The target is a bacterial CoA-binding domain-containing protein.

Target sequence: MSANTNTIAPLLQNLRTIAVVGLSPKTHRISHEVASYMQQQGYRIIPINPLAREVLGEKAYPSLLAAAQHEKIELVNCFRNSPDIPPVVDEAIAIGAKAVWMQLGISHPEAAAKANAAGLQVVEDRCIMVEHGRLLTRGML

Starting binder sequence: SEKERSEELGFQLREAKHRIKMLIERTEERINPKNKEKKLKLIKFLKDLLKEVKKAEGGSIEEKEKFLKEINKILEELEKEDKKQQ

All structures and binding outcomes here are computed predictions, not measurements.

Problem: Is the E25D variant of the starting binder predicted to strengthen or weaken binding?

Solution: It is predicted to strengthen it greatly. On the binder's first helix, D25 keeps the glutamate's salt bridge to target R29 and hydrogen bond to the backbone of target I30. Binder E28 also gains a hydrogen bond to target H28 and a salt bridge to target R29, so the shorter acid may let the helix settle against this loop. This becomes the best design so far.

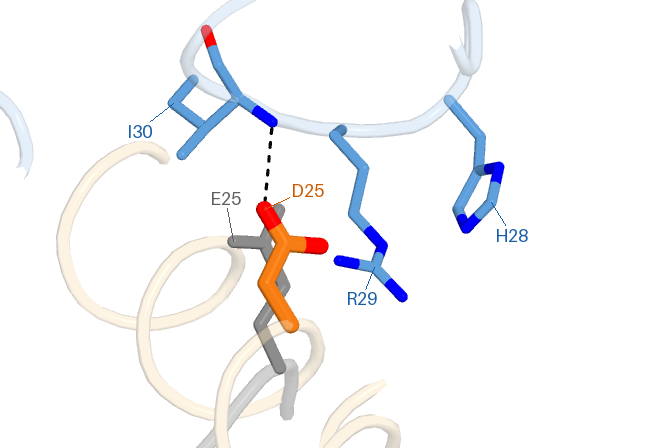
E25D beside target H28, R29 and I30, with the old side chain in gray, the new one in orange and target residues in blue. Dashes in these pictures mark polar contacts in a single prediction; the text counts only contacts that most of the models share.

Problem: Up, down or flat: where does predicted binding go when D25F and Q86Y are added to the best design so far?

Solution: Far down. The variant cannot be placed reliably on the target. Phenylalanine cannot supply D25's salt bridge or side-chain hydrogen bond, a likely cost, though replacing the binder's terminal Q86, which rested against target N81, may also contribute.

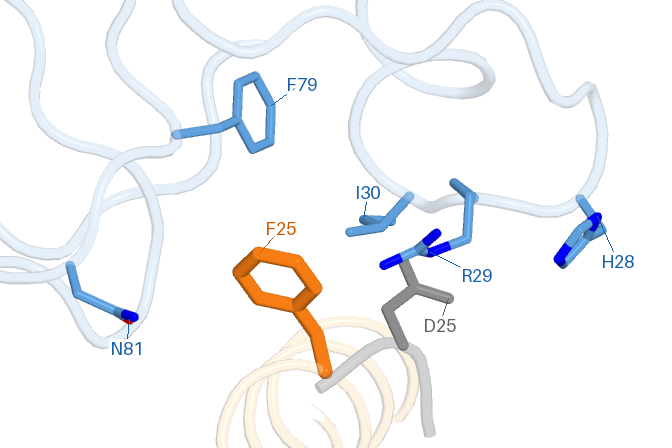
D25F with target H28, R29, I30, F79 and N81.

Problem: Is the E15I variant predicted to bind better than the best design so far?

Solution: No, it is predicted to be much worse. Binder E15 touches target V130 and pairs with target R134, despite lying near the like charge of target E131. Isoleucine keeps only the V130 contact, suggesting that hydrophobic contact alone is a poor substitute for the acid.

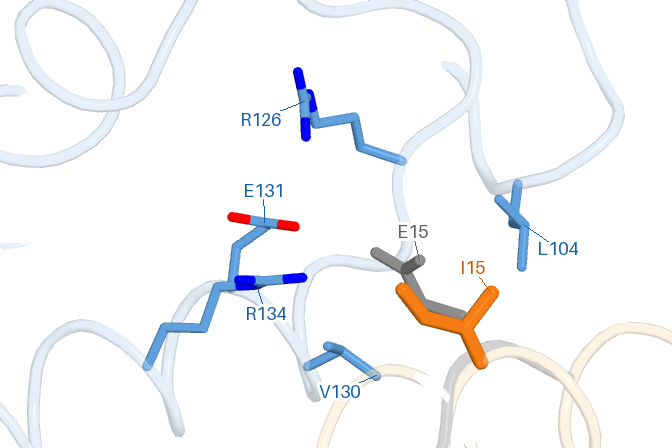
E15I near target V130, E131 and R134.

Problem: What verdict would you give M22L with E28D?

Solution: Unfavorable; predicted binding falls steeply. Binder M22 lay against target I30, and binder E28 reached target H28 and R29. The variant has no dependable bound arrangement, and this pair alone cannot show which edit is responsible.

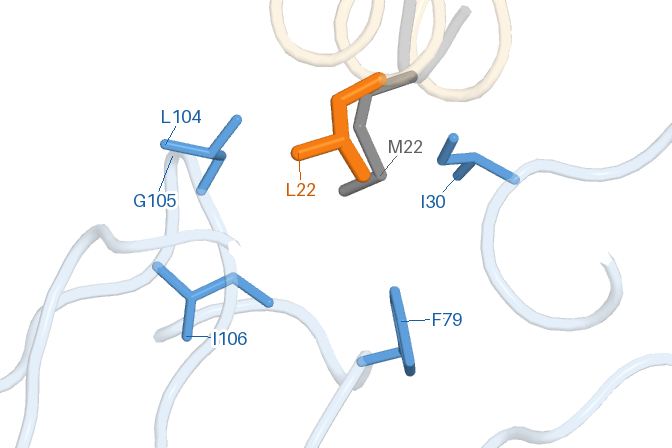
M22L among target I30, F79 and L104.

Problem: Should F11S with D25E strengthen or weaken predicted binding?

Solution: The pair is predicted to weaken it severely, leaving the binder's placement uncertain. Binder F11 covered target V130, G133, R134 and T137, a helical surface that serine is probably too small to span. D25E also reverses the earlier gain, so both edits are suspects.

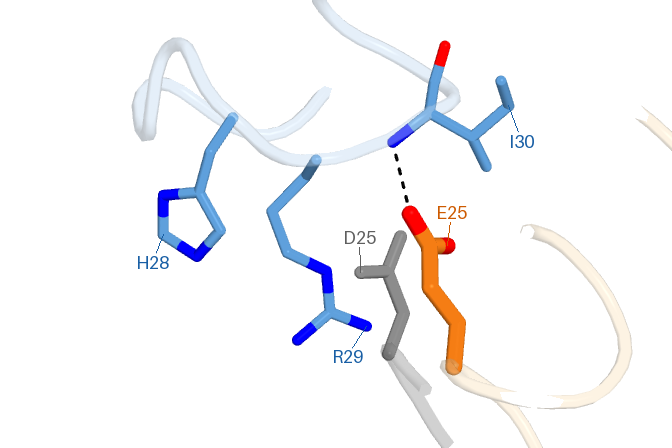
D25E next to target H28, R29 and I30.

Problem: Up, down or flat: how do F11V and R14Q affect modelled binding?

Solution: Sharply down. Of the target residues under binder F11, valine reaches only R134. Binder Q14 makes fuller contact with target V130 than the arginine did. Losing the ring's broad coverage is the likelier cause, although the edits are not separated.

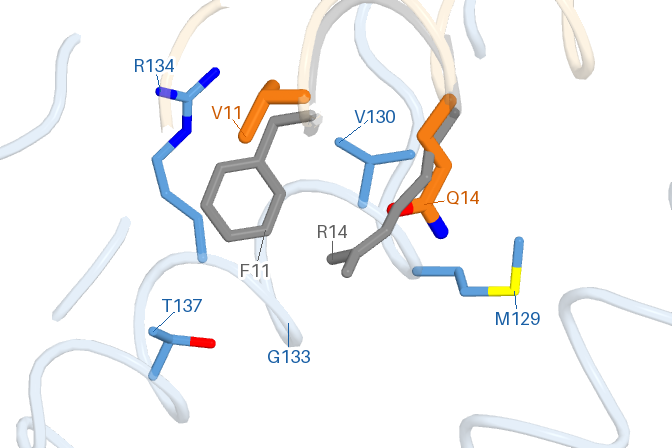
F11V and R14Q facing target V130, G133, R134 and T137.

Problem: Is the variant with E15Q and R26M predicted to be the better binder?

Solution: No, it is predicted to be far worse. Neutral binder Q15 loses the salt bridge to target R134, and binder M26 only grazes target N81, where the arginine made a hydrogen bond. Binder F11 also slips off target G133 and T137. A new contact between binder H18 and target V130 apparently cannot compensate.

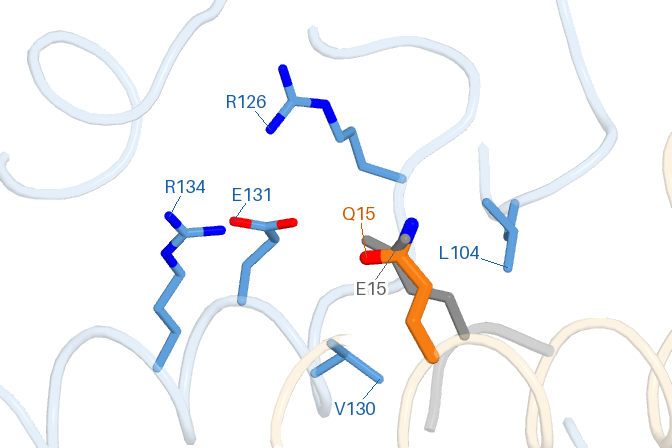
E15Q with target L104, V130, E131 and R134.

Problem: What is the verdict on E15Q paired with Q86E?

Solution: Unfavorable; computed binding drops a long way. Binder E86 extends the tail's contact from target N81 to S82 and P83. However, binder Q15 trades target V130 and R134 for L104, and binder E28 loses its hydrogen bond to target H28. E15Q is common to this variant and the previous one, which implicates it without isolating it.

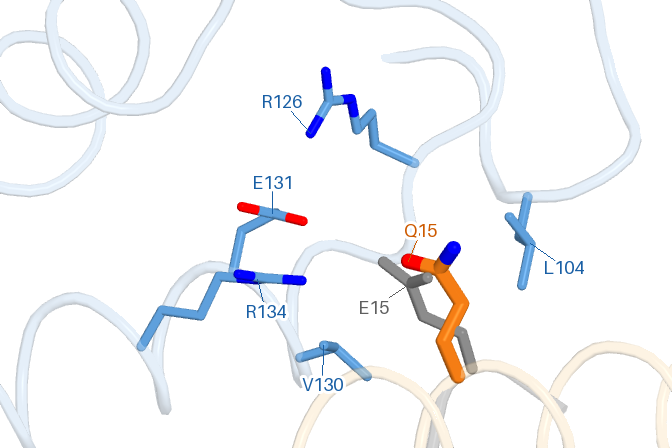
E15Q beside target L104, R126, V130 and R134.

Problem: Is E28D alone predicted to strengthen or weaken binding?

Solution: It is predicted to weaken it greatly, and no convincing complex emerges. Aspartate keeps the charge but is one carbon shorter, so binder position 28 probably needs glutamate's reach to engage target H28 and R29. This edit could account for the earlier result with M22L, whose own effect remains unknown.

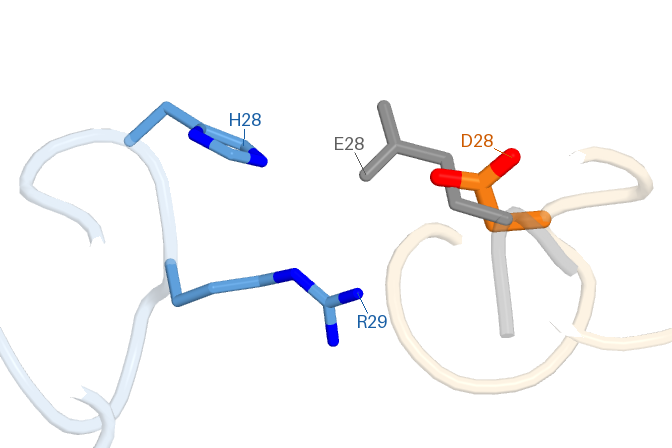
E28D opposite target H28 and R29.

Problem: Up, down or flat: what do E15V and R26W do to predicted binding?

Solution: Down, by a wide margin. Binder W26 keeps a hydrogen bond to target N81 and adds contact with target G105 and I106. But binder V15 only brushes target L104 and V130, and the salt bridges from binder 15 to target R134 and binder D25 to target R29 both disappear. These losses may outweigh the added surface.

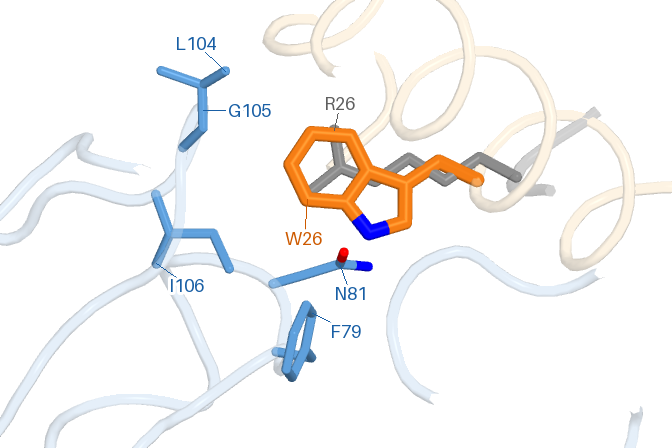
R26W near target N81, G105 and I106.

Problem: Is the variant with E15L and E29F expected to bind better?

Solution: No, it is expected to be much worse, with no trustworthy position on the target. Both edits replace a binder acid with a hydrophobic residue: E15 paired with target R134, and E29 with target R29. Removing these charge partners is a plausible cause, though their shares are unknown.

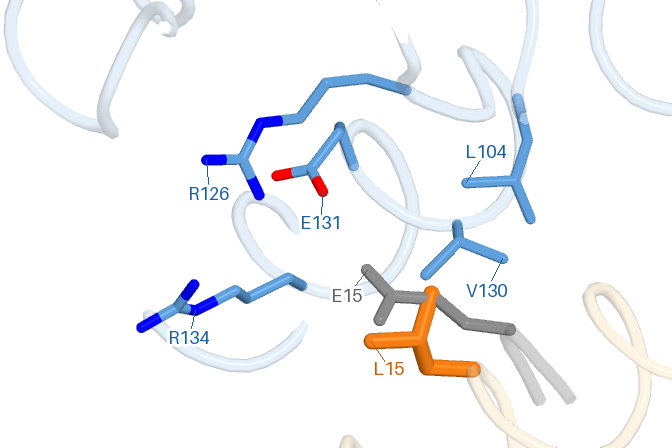
E15L alongside target V130, E131 and R134.

Problem: What verdict does E28A earn?

Solution: Unfavorable; predicted binding is far lower. Alanine makes no lasting target contact, giving up the bonds to target H28 and R29, and binder E15 loses its bridge to target R134. Binder R19 now pairs with target D125 and binder M22 meets target F79, but these seem poor replacements.

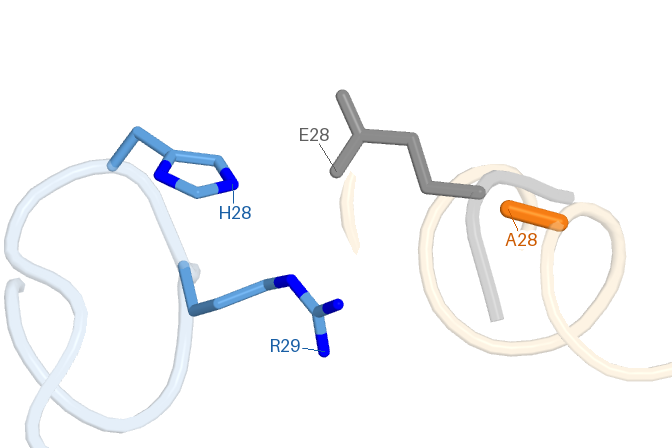
E28A with target H28 and R29.

Problem: Are E8M and F11N together predicted to strengthen or weaken binding?

Solution: They are predicted to weaken it substantially, and the bound geometry is unresolved. Methionine cannot reproduce binder E8's salt bridge to target R134, while asparagine lacks binder F11's broad nonpolar face. Either edit could loosen the hold on this target helix.

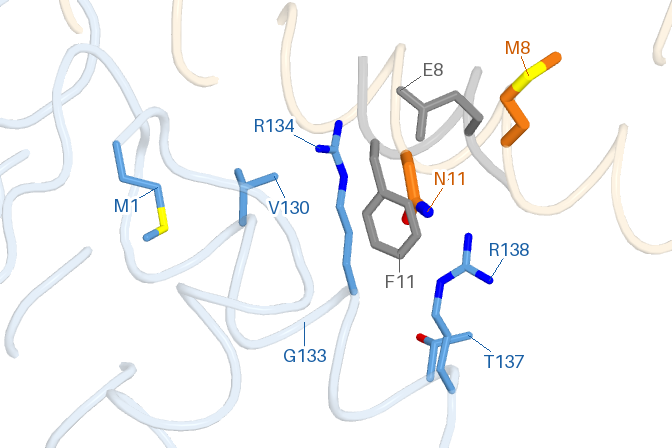
F11N and E8M near target G133, R134, T137 and R138.

Problem: Up, down or flat: how does computed binding respond to F11R with E15D?

Solution: Steeply down, with no reliable docking. Arginine at binder 11 would bring positive charge close to target R134, and aspartate at binder 15 may be too short to reach that same residue. Both explanations are inferences from the earlier contacts.

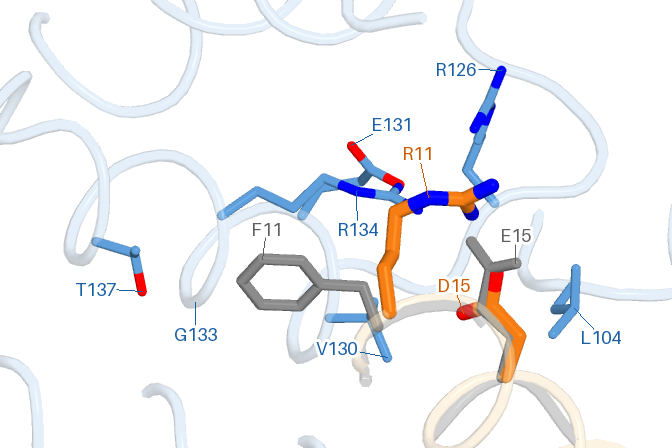
F11R and E15D, laid onto the earlier design's pose, with target V130, E131, R134 and T137.

Problem: Is the F11Y variant predicted to be the better binder?

Solution: No, it is predicted to be far worse. Tyrosine stays against target G133, R134 and T137, even adding hydrogen bonds to T137 and the G133 backbone. Yet it leaves target V130, while binder E15 loses its bridge to target R134 and binder E28 its bond to target H28. Accommodating the hydroxyl may shift the whole helix.

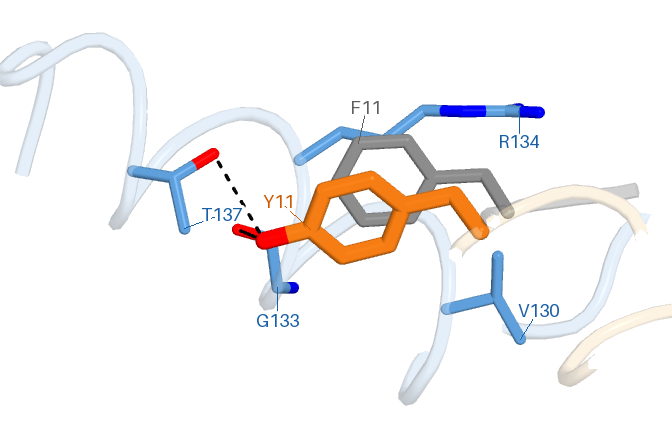
F11Y against target V130, G133, R134 and T137.

Problem: What verdict would you give M22S with E29D?

Solution: Favorable; predicted binding goes up. Binder S22 only skims target I30 and L104, where methionine leaned on I30, and binder D29 keeps the salt bridge to target R29. Binder H18 gains contact with target V130, binder D25 adds a backbone hydrogen bond with target R29, and binder R26 switches from target N81 to the L104 backbone.

Smaller side chains may let the helix reseat, though neither edit can take sole credit. The gain comes despite binder F11 leaving target V130 and binder E15 losing its bridge to target R134. Both edits join E25D in the best design so far.

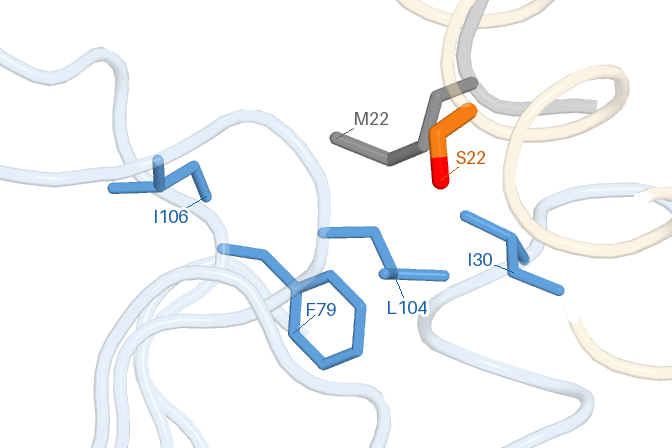
M22S among target I30, F79, L104 and I106.

Problem: Is D25K, made on this updated design, predicted to strengthen or weaken binding?

Solution: It is predicted to weaken it drastically, and the binder finds no well-defined seat. Binder D25 paired with target R29 and accepted a hydrogen bond from the target I30 backbone. Lysine's side chain can do neither and probably repels the arginine.

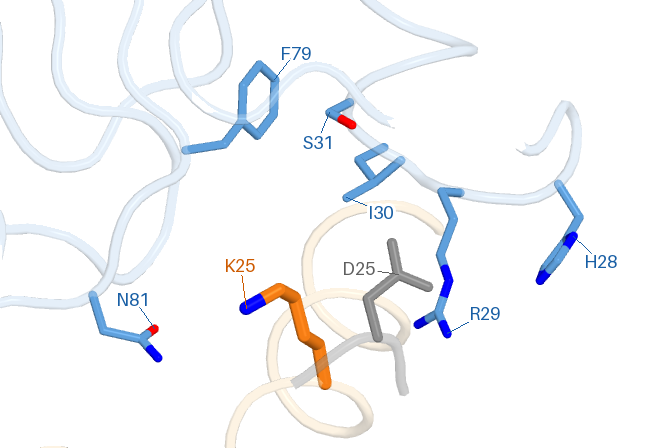
D25K beside target H28, R29, I30 and S31.

Problem: Up, down or flat: where do F11L and E28S take predicted binding?

Solution: Far down. Binder L11 keeps target R134 but misses G133 and T137, and binder S28 lets go of target H28 and R29. Binder D25 loses its backbone bond with target R29, and binder Q86 leaves target N81. Salt bridges form from binder E15 to target R134 and binder K83 to target D125, but apparently cannot offset those losses.

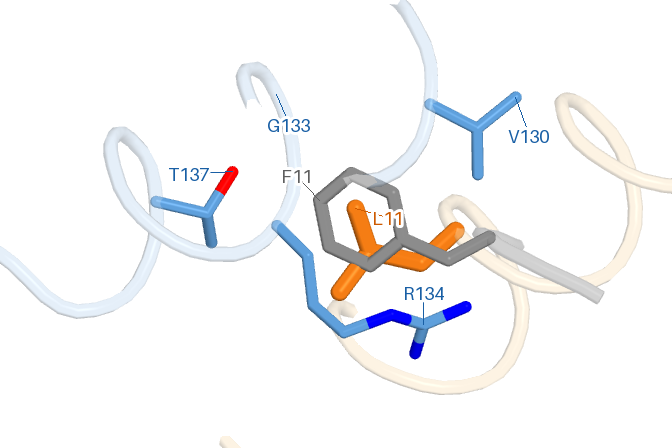
F11L facing target V130, G133, R134 and T137.

The best design overall carries M22S, E25D and E29D. It has a confidently modelled interface and is predicted to bind far better than the start.

Final sequence: SEKERSEELGFQLREAKHRIKSLIDRTEDRINPKNKEKKLKLIKFLKDLLKEVKKAEGGSIEEKEKFLKEINKILEELEKEDKKQQ

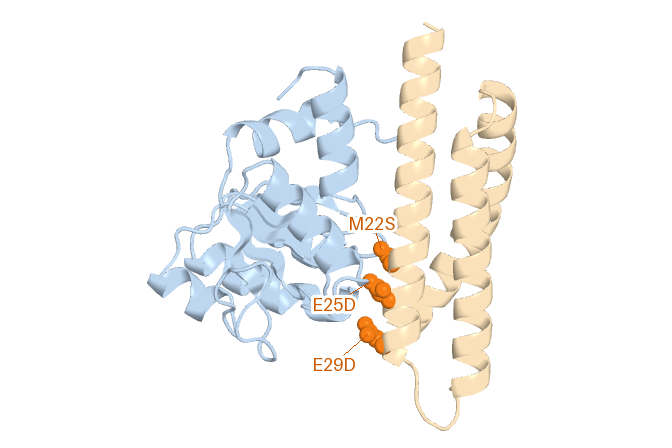
The final complex, with the target in pale blue, the binder in pale orange and side chains that differ from the start as orange spheres.

The predictions favor a binder helix that presents acids of the right length to target H28, R29 and I30: a short aspartate at binder 25 and a longer glutamate at 28. Aspartate at binder 29 and serine at 22 are favored as a pair. Toward the helix's other end, phenylalanine is preferred at binder 11, covering target G133, R134 and T137. Glutamate is preferred at binder 15, although its salt bridge is absent from the final design, so contacts do not fully explain why.

Other binder residues support the modelled interface without having been tested alone. E8 pairs with target R134 and R138, H18 nestles among target I30, C127, M129 and V130, and K21 pairs with target E33. Binder R26, K83 and Q86 add hydrogen bonds around target L104, S107 and S82, respectively.

The predictions argue against lengthening binder D25 or reversing its charge, shortening E28, making E15 hydrophobic, or replacing F11, even with tyrosine. They also favor judging an edit across the whole interface, since a new local contact can come with losses several helical turns away.